Side-chain recognition between a minibinder and an MPN domain-containing protein

A histidine, set between a proline and a serine in a surface loop, marked the binding site on the target, an MPN domain-containing protein from Pucciniales. A 92-residue minibinder met this site with its N-terminal loop and its first and third helices. All structures and changes in binding described here were computed, not measured.

Target sequence: MGSYVIEPLASLKALLHAAKYPHSSVIGLLVGKVNKDEQRTTILDAIPLVHHWVHLSPILEAGVSQADIYARSKGLKILGTYVAHSRVNDNSFDFISCGLNQSLKSESPIGLVIDNQNILSTDQSPFIPYTSENLSDWEQLDRSKFISNVPSNWNSIGTSDDLGDFDDHLEDIGIDWLVNPAVKLVL

Starting binder: SNNFANWRGTTDEEEDEANRVMQEVLEELEAAGKEYVTKAELKEAARKLAKERGVSEQVAGKLEWLAEEIAYAAGGIVDVAEALEEQREINQ

A model of the two together, with the target as the first chain:
Amino acid sequence: MGSYVIEPLASLKALLHAAKYPHSSVIGLLVGKVNKDEQRTTILDAIPLVHHWVHLSPILEAGVSQADIYARSKGLKILGTYVAHSRVNDNSFDFISCGLNQSLKSESPIGLVIDNQNILSTDQSPFIPYTSENLSDWEQLDRSKFISNVPSNWNSIGTSDDLGDFDDHLEDIGIDWLVNPAVKLVL
Amino acid sequence: SNNFANWRGTTDEEEDEANRVMQEVLEELEAAGKEYVTKAELKEAARKLAKERGVSEQVAGKLEWLAEEIAYAAGGIVDVAEALEEQREINQ
């Protein structure tokens, strides 16, 4: 319907997440704002969730609920999900991503697939955007409606060791997976 | 090598090879009399066999990830016989 923008911090966190766990599927949440008057959805931040064997579970639902409370405390909303698949050529918006978005019920939903073969590309966005009007039928968003703001040196300004996800937090409560304060845009 | 994109993702063939090598890792641990191993011990055994077999960097990385997932599913301490039974099922 309208346009979508991903801002540099959200891009950085999603890409560092995929880089941290290059042999597993990773999933996380996209957080931001919807401007209905301008028909623009802005992805301002990302909250990394899982890098283990993924299934919908009560513990994952608890993590999503915590992330929702956190986002609302910042005046933001959960907008949708991102995924990077463990299979190198899998660019689908998969059943788990669809199900997670149905539970979120975002009003201008956006799903991002990180293209494994383009994660370091400087010529095109590594993100393949999907949207849905009904949360059941997901289609690729026309690229002209998606503005991708990826820091040109993202793999130099952050290390994947600086980022933690909800799975990491379950094993180390000191990891601030909601904020990820060590992930910074400025060197 | 590091966590960046030339390592991101595996092919079906690379996944199949990593799963076969993991079965060998568990078989060697069982033959060595290891009834239980930690995550660190399983990862080290995987790393050593990957080097011994001369597998690609992608297969080696996937193998270490499998070791981590097996330990995660087991709650941190791996029952070698149980893990081997499960790995054999995966490989059938």
């Amino acid at each position: 319907m309208g346009s979508y923008v991903i801002e540099p911090l959200a891009s950085l966190k999603a890409l560092l997440h995929a880089a941290k766990y290059p042999h597993s599927s990773v999933i996380g949440l996209l957080v931001g704002k919807v401007n209905k008057d301008e028909q623009r959805t802005t992805i301002l931040d990302a909250i990394p969730l899982v890098h283990h064997w993924v299934h919908l579970s009560p513990i994952l639902e608890a993590g999503v609920s915590q992330a929702d409370i956190y986002a609302r405390s910042k005046g933001l909303k959960i907008l949708g999900t991102y995924v990077a698949h463990s299979r190198v050529n899998d660019n689908s918006f998969d059943f788990i991503s669809c199900g997670l978005n149905q539970s979120l019920k975002s009003e201008s939903p956006i799903g991002l697939v990180i293209d494994n073969q383009n994660i370091l590309s400087t010529d095109q966005s590594p993100f393949i955007p999907y949207t849905s009007e009904n949360l059941s039928d997901w289609e690729q968003l026309d690229r002209s409606k998606f503005i991708s703001n990826v820091p040109s040196n993202w793999n130099s300004i952050g290390t994947s060791d600086d980022l933690g996800d909800f799975d990491d937090h379950l094993e180390d409560i000191g990891i601030d997976w909601l904020v990820n304060p060590a992930v910074k845009l400025v060197l | 090598s590091n966590n960046f994109a030339n390592w991101r993702g595996t092919t079906d063939e690379e996944e199949d090879e990593a799963n076969r090598v993991m079965q060998e890792v568990l078989e060697e641990l069982e033959a060595a009399g290891k009834e239980y191993v930690t995550k660190a011990e399983l990862k080290e055994a995987a790393r050593k066999l990957a080097k011994e077999r001369g597998v690609s960097e992608q297969v080696a990385g996937k193998l270490e990830w499998l070791a981590e997932e097996i330990a995660y599913a087991a709650g941190g301490i791996v029952d070698v016989a149980e893990a081997l039974e499960e790995q054999r099922e995966i490989n059938q």

Each variant carried mutations in the binder and was compared with its parent, the best design so far, called the incumbent.

The first variant combined A5→E, at a loop alanine resting on target L120, with G61→K, at a third-helix glycine grazing target H23. Once both were made, the predicted interaction was undermined. K61 packed on H23, but E5 found no steady partner and binder F4 lost target N155. A charge may have suited the nonpolar patch poorly, although neither mutation was tested alone.

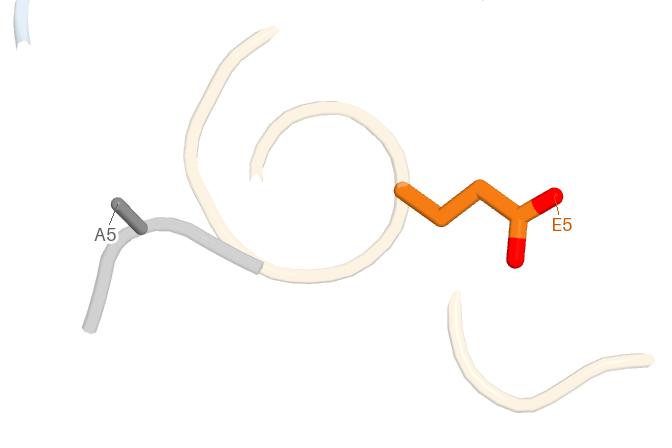
A5→E, with the old binder laid onto the new pose, the old side chain gray and the new orange; target residues, blue in other close-ups, were too distant to draw. Here and below, any dashes link polar atoms that lie close in one sampled model; only those that persist from model to model count as bonds in the text.

A5→S alone gave the alanine on target L120 a hydroxyl group. The predicted verdict was neutral, and the starting design stayed. S5 held no lasting contact and the loop lost other packing, but binder W7 settled on target A19 and L120, perhaps in compensation.

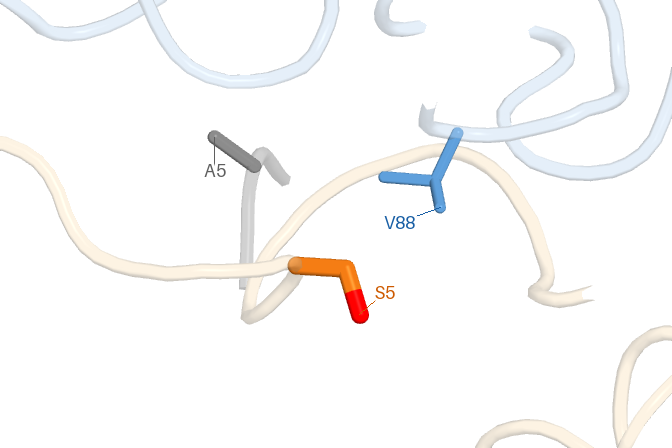
A5→S near target V88, with the old binder laid onto the new pose.

D12→E lengthened a first-helix aspartate that formed a salt bridge with target R87. Following this mutation, the modelled complex was more stable, and the variant became the incumbent. E12 packed against R87 instead of pairing with its charge, so the extra methylene may have fitted better along the arginine.

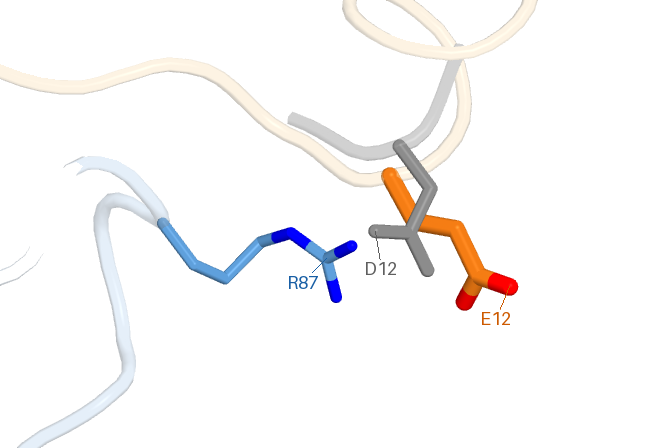
D12→E beside target R87.

A5→L enlarged the loop alanine, by now without a steady partner, while W65→A removed a third-helix indole lying on target H23. Predicted affinity was higher, and both were carried forward. A65 still packed on H23, suggesting that a methyl group sufficed, and L5 made no regular contact. The contacts did not explain the gain.

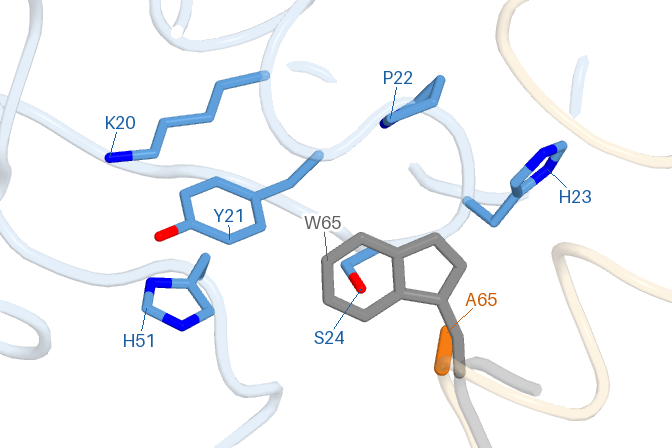
W65→A beside target Y21, P22, H23, S24 and H51.

E57→D shortened a third-helix glutamate that stood clear of the target. The interface was predicted to bind no differently, and the mutation was dropped. D57 kept the charge and likewise had no partner, which probably explained the result.

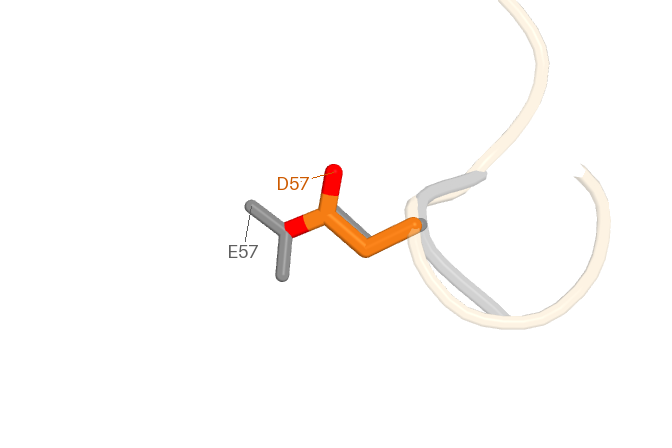
E57→D, with no target residue near enough to draw.

N3→P replaced an unengaged loop asparagine. With it came E69→D, at a third-helix glutamate that packed on target H52 and hydrogen-bonded both to it and to the backbone of target W53. In the model, the pair left binding no better or worse, and neither was kept. P3 stayed free and D69 retained only the H52 hydrogen bond, suggesting that the longer reach was dispensable.

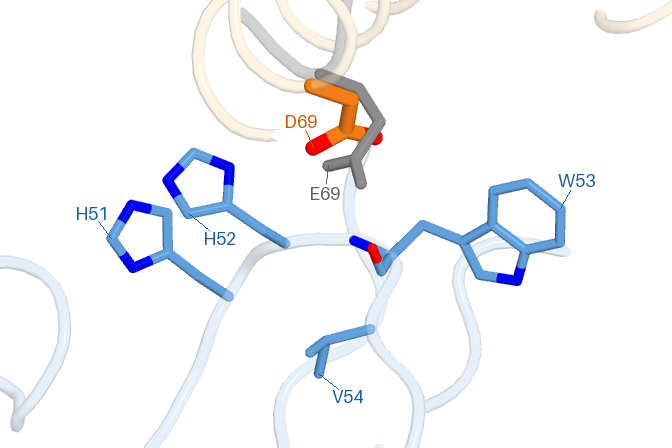
E69→D beside target H51, H52, W53 and V54.

Q58→H altered a third-helix glutamine that brushed target H23. Once it was made, the computed interaction was preserved, and the incumbent stood. H58 touched H23 just as lightly, apparently an even trade of polar groups.

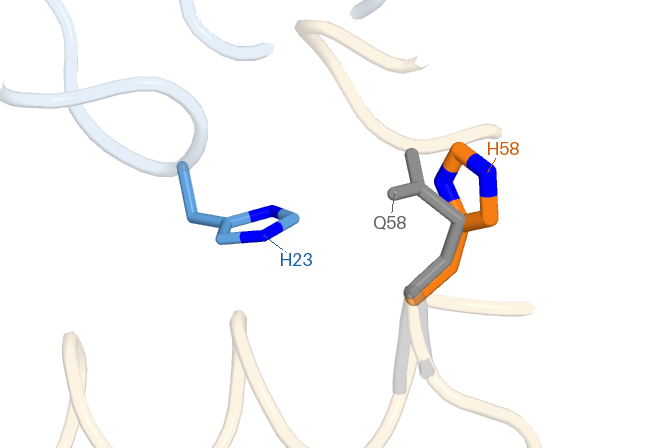
Q58→H near target H23.

N3→G removed the free asparagine side chain, and T11→D placed an acid where a loop threonine skimmed target R87 and V88. The predicted verdict was neutral, and both were set aside. G3 had no partner, and D11 remained marginal, forming no salt bridge. New packing of binder F4 on target N155, and of binder L5 on target A19 and I119, brought no evident benefit.

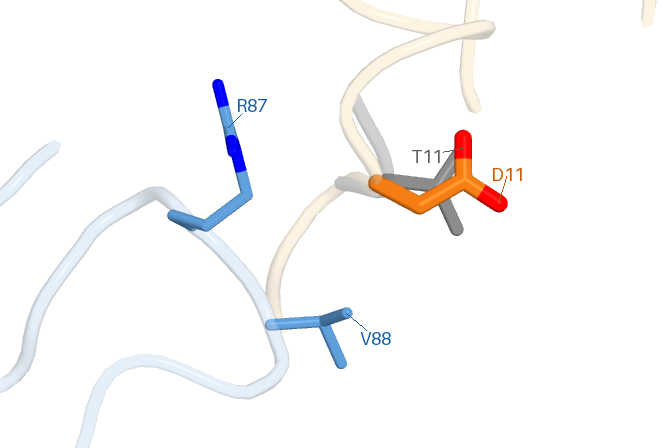
T11→D near target R87 and V88.

F4→L and R8→I changed the loop together. F4 had packed on target A19, P22 and I119. R8 had lain against target A18, P22, A84 and N116, hydrogen-bonding to N116 and to the target backbone at A18, Y21, S24, A84 and H85. Following these mutations, the modelled complex was far less stable, and the variant was rejected. L4 merely grazed A19, while I8 packed on A19, P22, N116 and I119 without hydrogen bonds. An aliphatic side chain cannot donate to backbone carbonyls as a guanidinium group does, a likely cause, though losing the phenyl ring may have contributed.

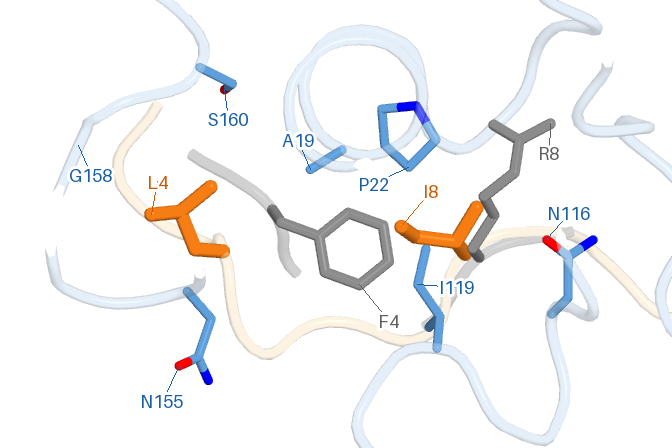
R8→I and F4→L among target A19, P22, N116, I119 and N155.

W7→R replaced a loop tryptophan in slight contact with target P22 and H23, and T10→V a threonine whose backbone hydrogen-bonded to that of target S86 and V88. Predicted affinity was higher, and this variant became the incumbent. V10 kept the backbone bonds and R7 lightly touched V88. Binder N3 and E69 gained packing on target P22 and W53 respectively, while binder E15 lost its packing on target R87. Valine suits an extended backbone and arginine tolerates exposure, but either mutation could have been responsible.

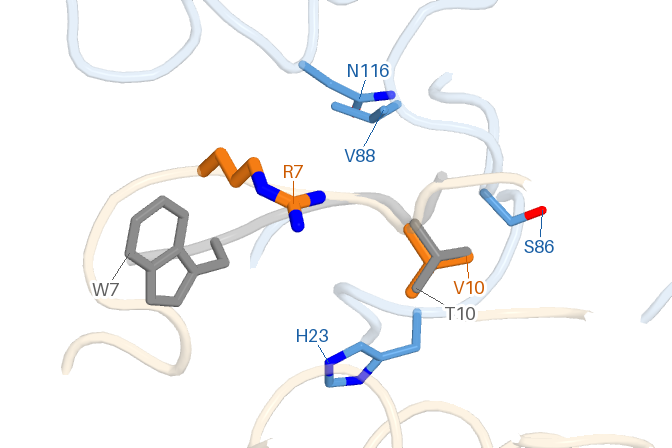
T10→V and W7→R near target H23, S86, V88 and N116.

L49→K, at a second-helix position off the interface, accompanied E69→D, at the glutamate holding target H52 and W53. The interface was predicted to bind no differently, and the incumbent remained. K49 made no contact, and D69 kept just the H52 hydrogen bond. Binder Y72 gained a hydrogen bond to target D167 while binder A65 left target H23, changes that may have offset each other.

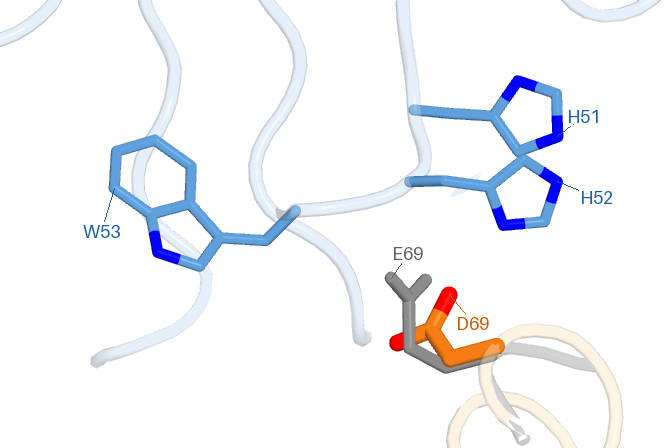
E69→D beside target H51, H52 and W53.

The next variant combined R8→G, E12→D, E15→N and Y72→F. R8 had held its network of hydrogen bonds, E12 and E15 had met target R87 by packing and a salt bridge respectively, and Y72 in the third helix had rested on target H52. In the model, the set left binding worse, and it was discarded. G8 made only a backbone hydrogen bond with target N116. D12 took over the salt bridge, N15 packed on R87, and F72 lay on target H52 and V54. Since those positions stayed engaged, the missing arginine was the likeliest cause.

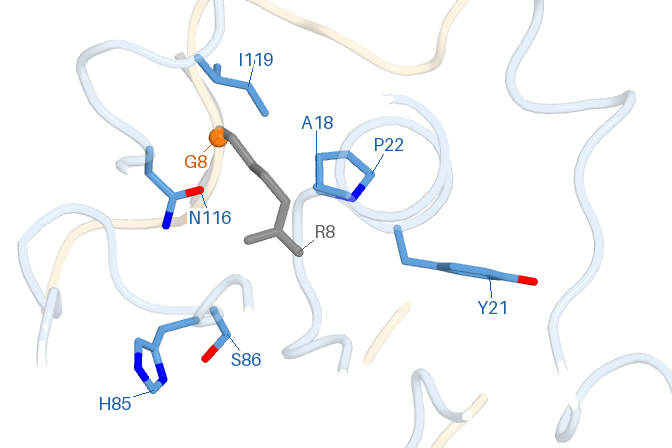
R8→G among target A18, Y21, P22, H85 and N116.

E69→D was then made alone, shortening the side chain that spanned target H52 and W53. The predicted interaction was preserved, and the incumbent was retained. D69 held only the H52 hydrogen bond. Binder L5 replaced N3 and F4 against target P22, and F4 also left target I119. Contact with W53 thus appeared optional.

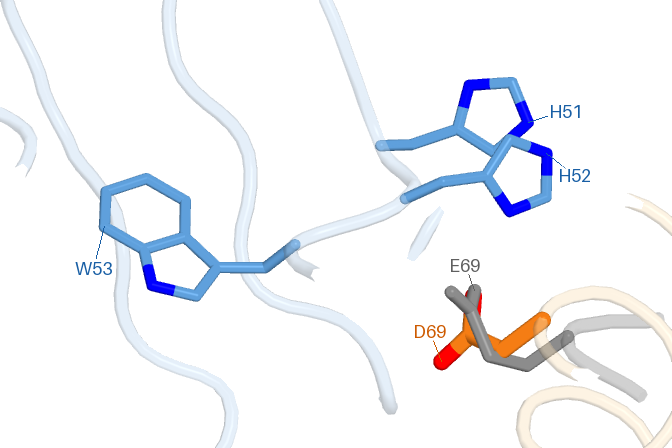
E69→D near target H51, H52 and W53.

N6→S changed a loop asparagine with no partner, and Q58→H a glutamine that in this incumbent hydrogen-bonded to target H23. The computed verdict was neutral, and neither was adopted. S6 stayed unengaged and H58 only brushed H23, so that hydrogen bond probably contributed little.

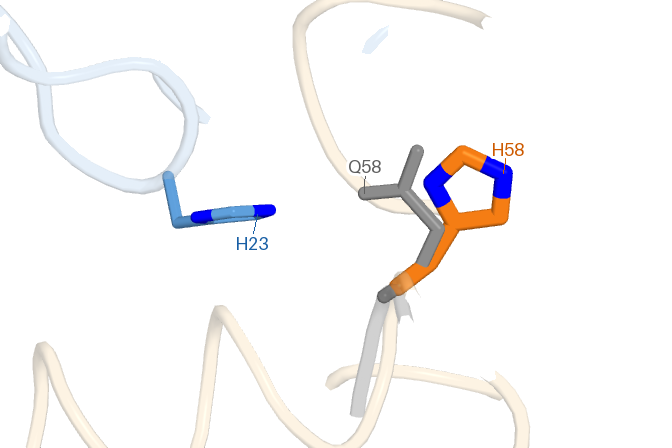
Q58→H beside target H23.

L49→K and A50→S in the second helix and L63→A in the third, all at positions without steady target contact, were joined to E69→D at target H52 and W53. The modelled complex was about equally stable, and the incumbent stayed. The first three remained off the interface, and D69 again kept the H52 hydrogen bond, which seemed sufficient.

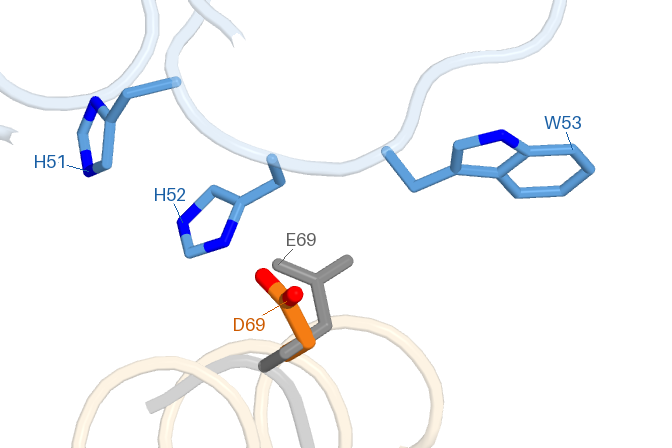
E69→D with target H51, H52 and W53.

R8→E reversed the charge of the hydrogen-bonding loop arginine, alongside K62→I, E68→V and Y72→H in the third helix. K62 had packed on target H23 and bonded to its backbone, while E68 had grazed target H52 and Y72 had lain against it. Predicted affinity was far lower, and the variant was rejected. The binder could not be placed reliably, so its new contacts were unknown. A carboxylate would be expected to repel backbone carbonyls, but any of the four mutations could have contributed.

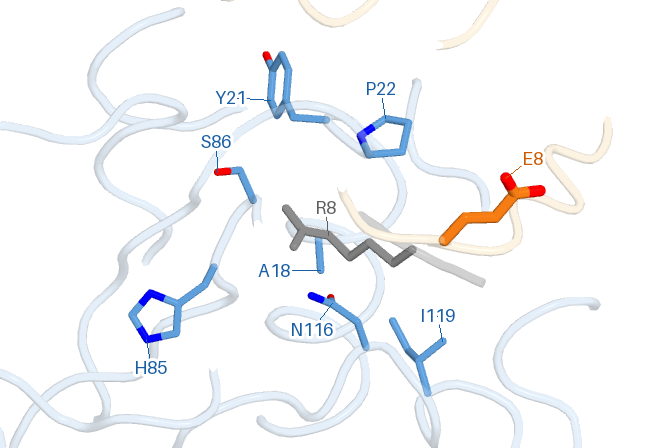
R8→E with target A18, Y21, P22, H85 and N116.

N6→S, at the free loop asparagine, was next paired with E69→D, at the glutamate on target H52 and W53. The interface was predicted to bind no differently, and the pair was dropped. S6 found no partner and D69 kept its H52 hydrogen bond. Binder N3 and F4 both left target P22, apparently at little cost.

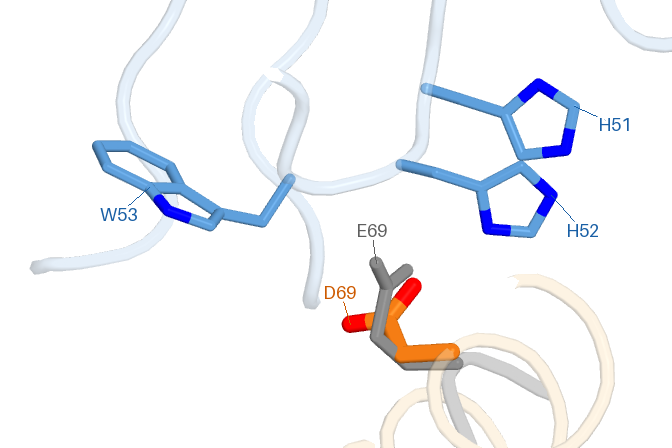
E69→D next to target H51, H52 and W53.

Another variant combined N3→P, K51→R, Q58→H and E69→D. N3 had packed on target P22, K51 in the second helix had no partner, Q58 had hydrogen-bonded to target H23, and E69 had held target H52 and W53. In the model, the set left binding better, and all four were kept. P3 and R51 made no steady contact, while H58 and D69 hydrogen-bonded to H23 and H52 respectively. Binder N2 bonded to the backbone of target A19, binder L5 packed on A19, and binder F4 moved from target A19, I119 and L120 onto H23. Proline may have favored this loop arrangement, but only K51→R had not already appeared in a neutral variant, and no single mutation could be credited.

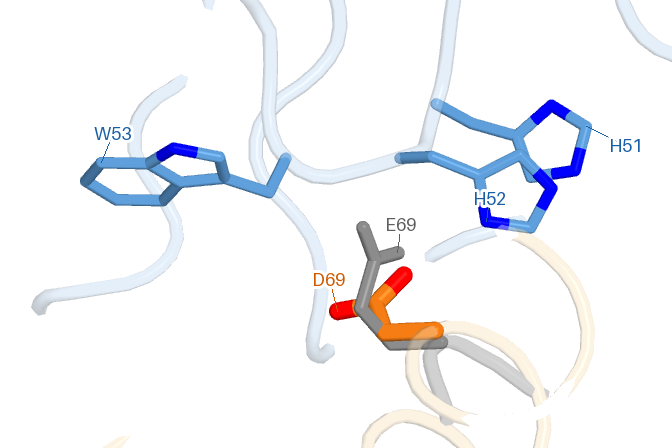
E69→D alongside target H51, H52 and W53.

This last variant was the best overall, with a confidently modelled interface and predicted binding far better than that of the starting design.

Final binder: SNPFLNRRGVTEEEEDEANRVMQEVLEELEAAGKEYVTKAELKEAARKLARERGVSEHVAGKLEALAEDIAYAAGGIVDVAEALEEQREINQ

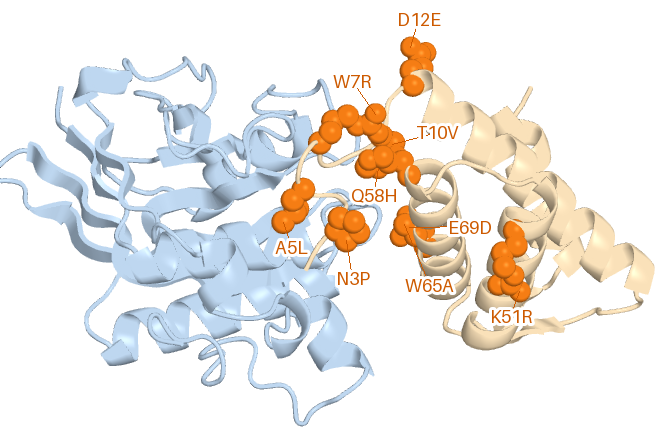
The final complex, with the target pale blue, the binder pale orange and side chains that differed from the start as orange spheres.

The predictions favored, above all, a binder with arginine at position 8, hydrogen-bonding to target N116 and to the target backbone at A18, Y21, S24 and H85. Every variant with isoleucine, glycine or glutamate there fared worse, although each carried other mutations. Beside it, binder G9 and V10 paired backbone to backbone with target P22, S86 and V88, and binder R7 lay on V88. Nonpolar F4 and L5 covered target A19, P22, H23, I119 and L120.

On the binder's helices, the favored design set glutamates at 12 and 15 against target R87, and K39 against target E171. It surrounded target H23 with polar H58, K62 and small A65, and met target H52 with an aromatic ring at 72 and an acid at 69, where either length served. Large tryptophans at 7 and 65 were unnecessary, and mutations off the interface mostly made no evident difference. The predictions argued chiefly against replacing R8 and, more tentatively, against combining an acid at 5 with a lysine at 61.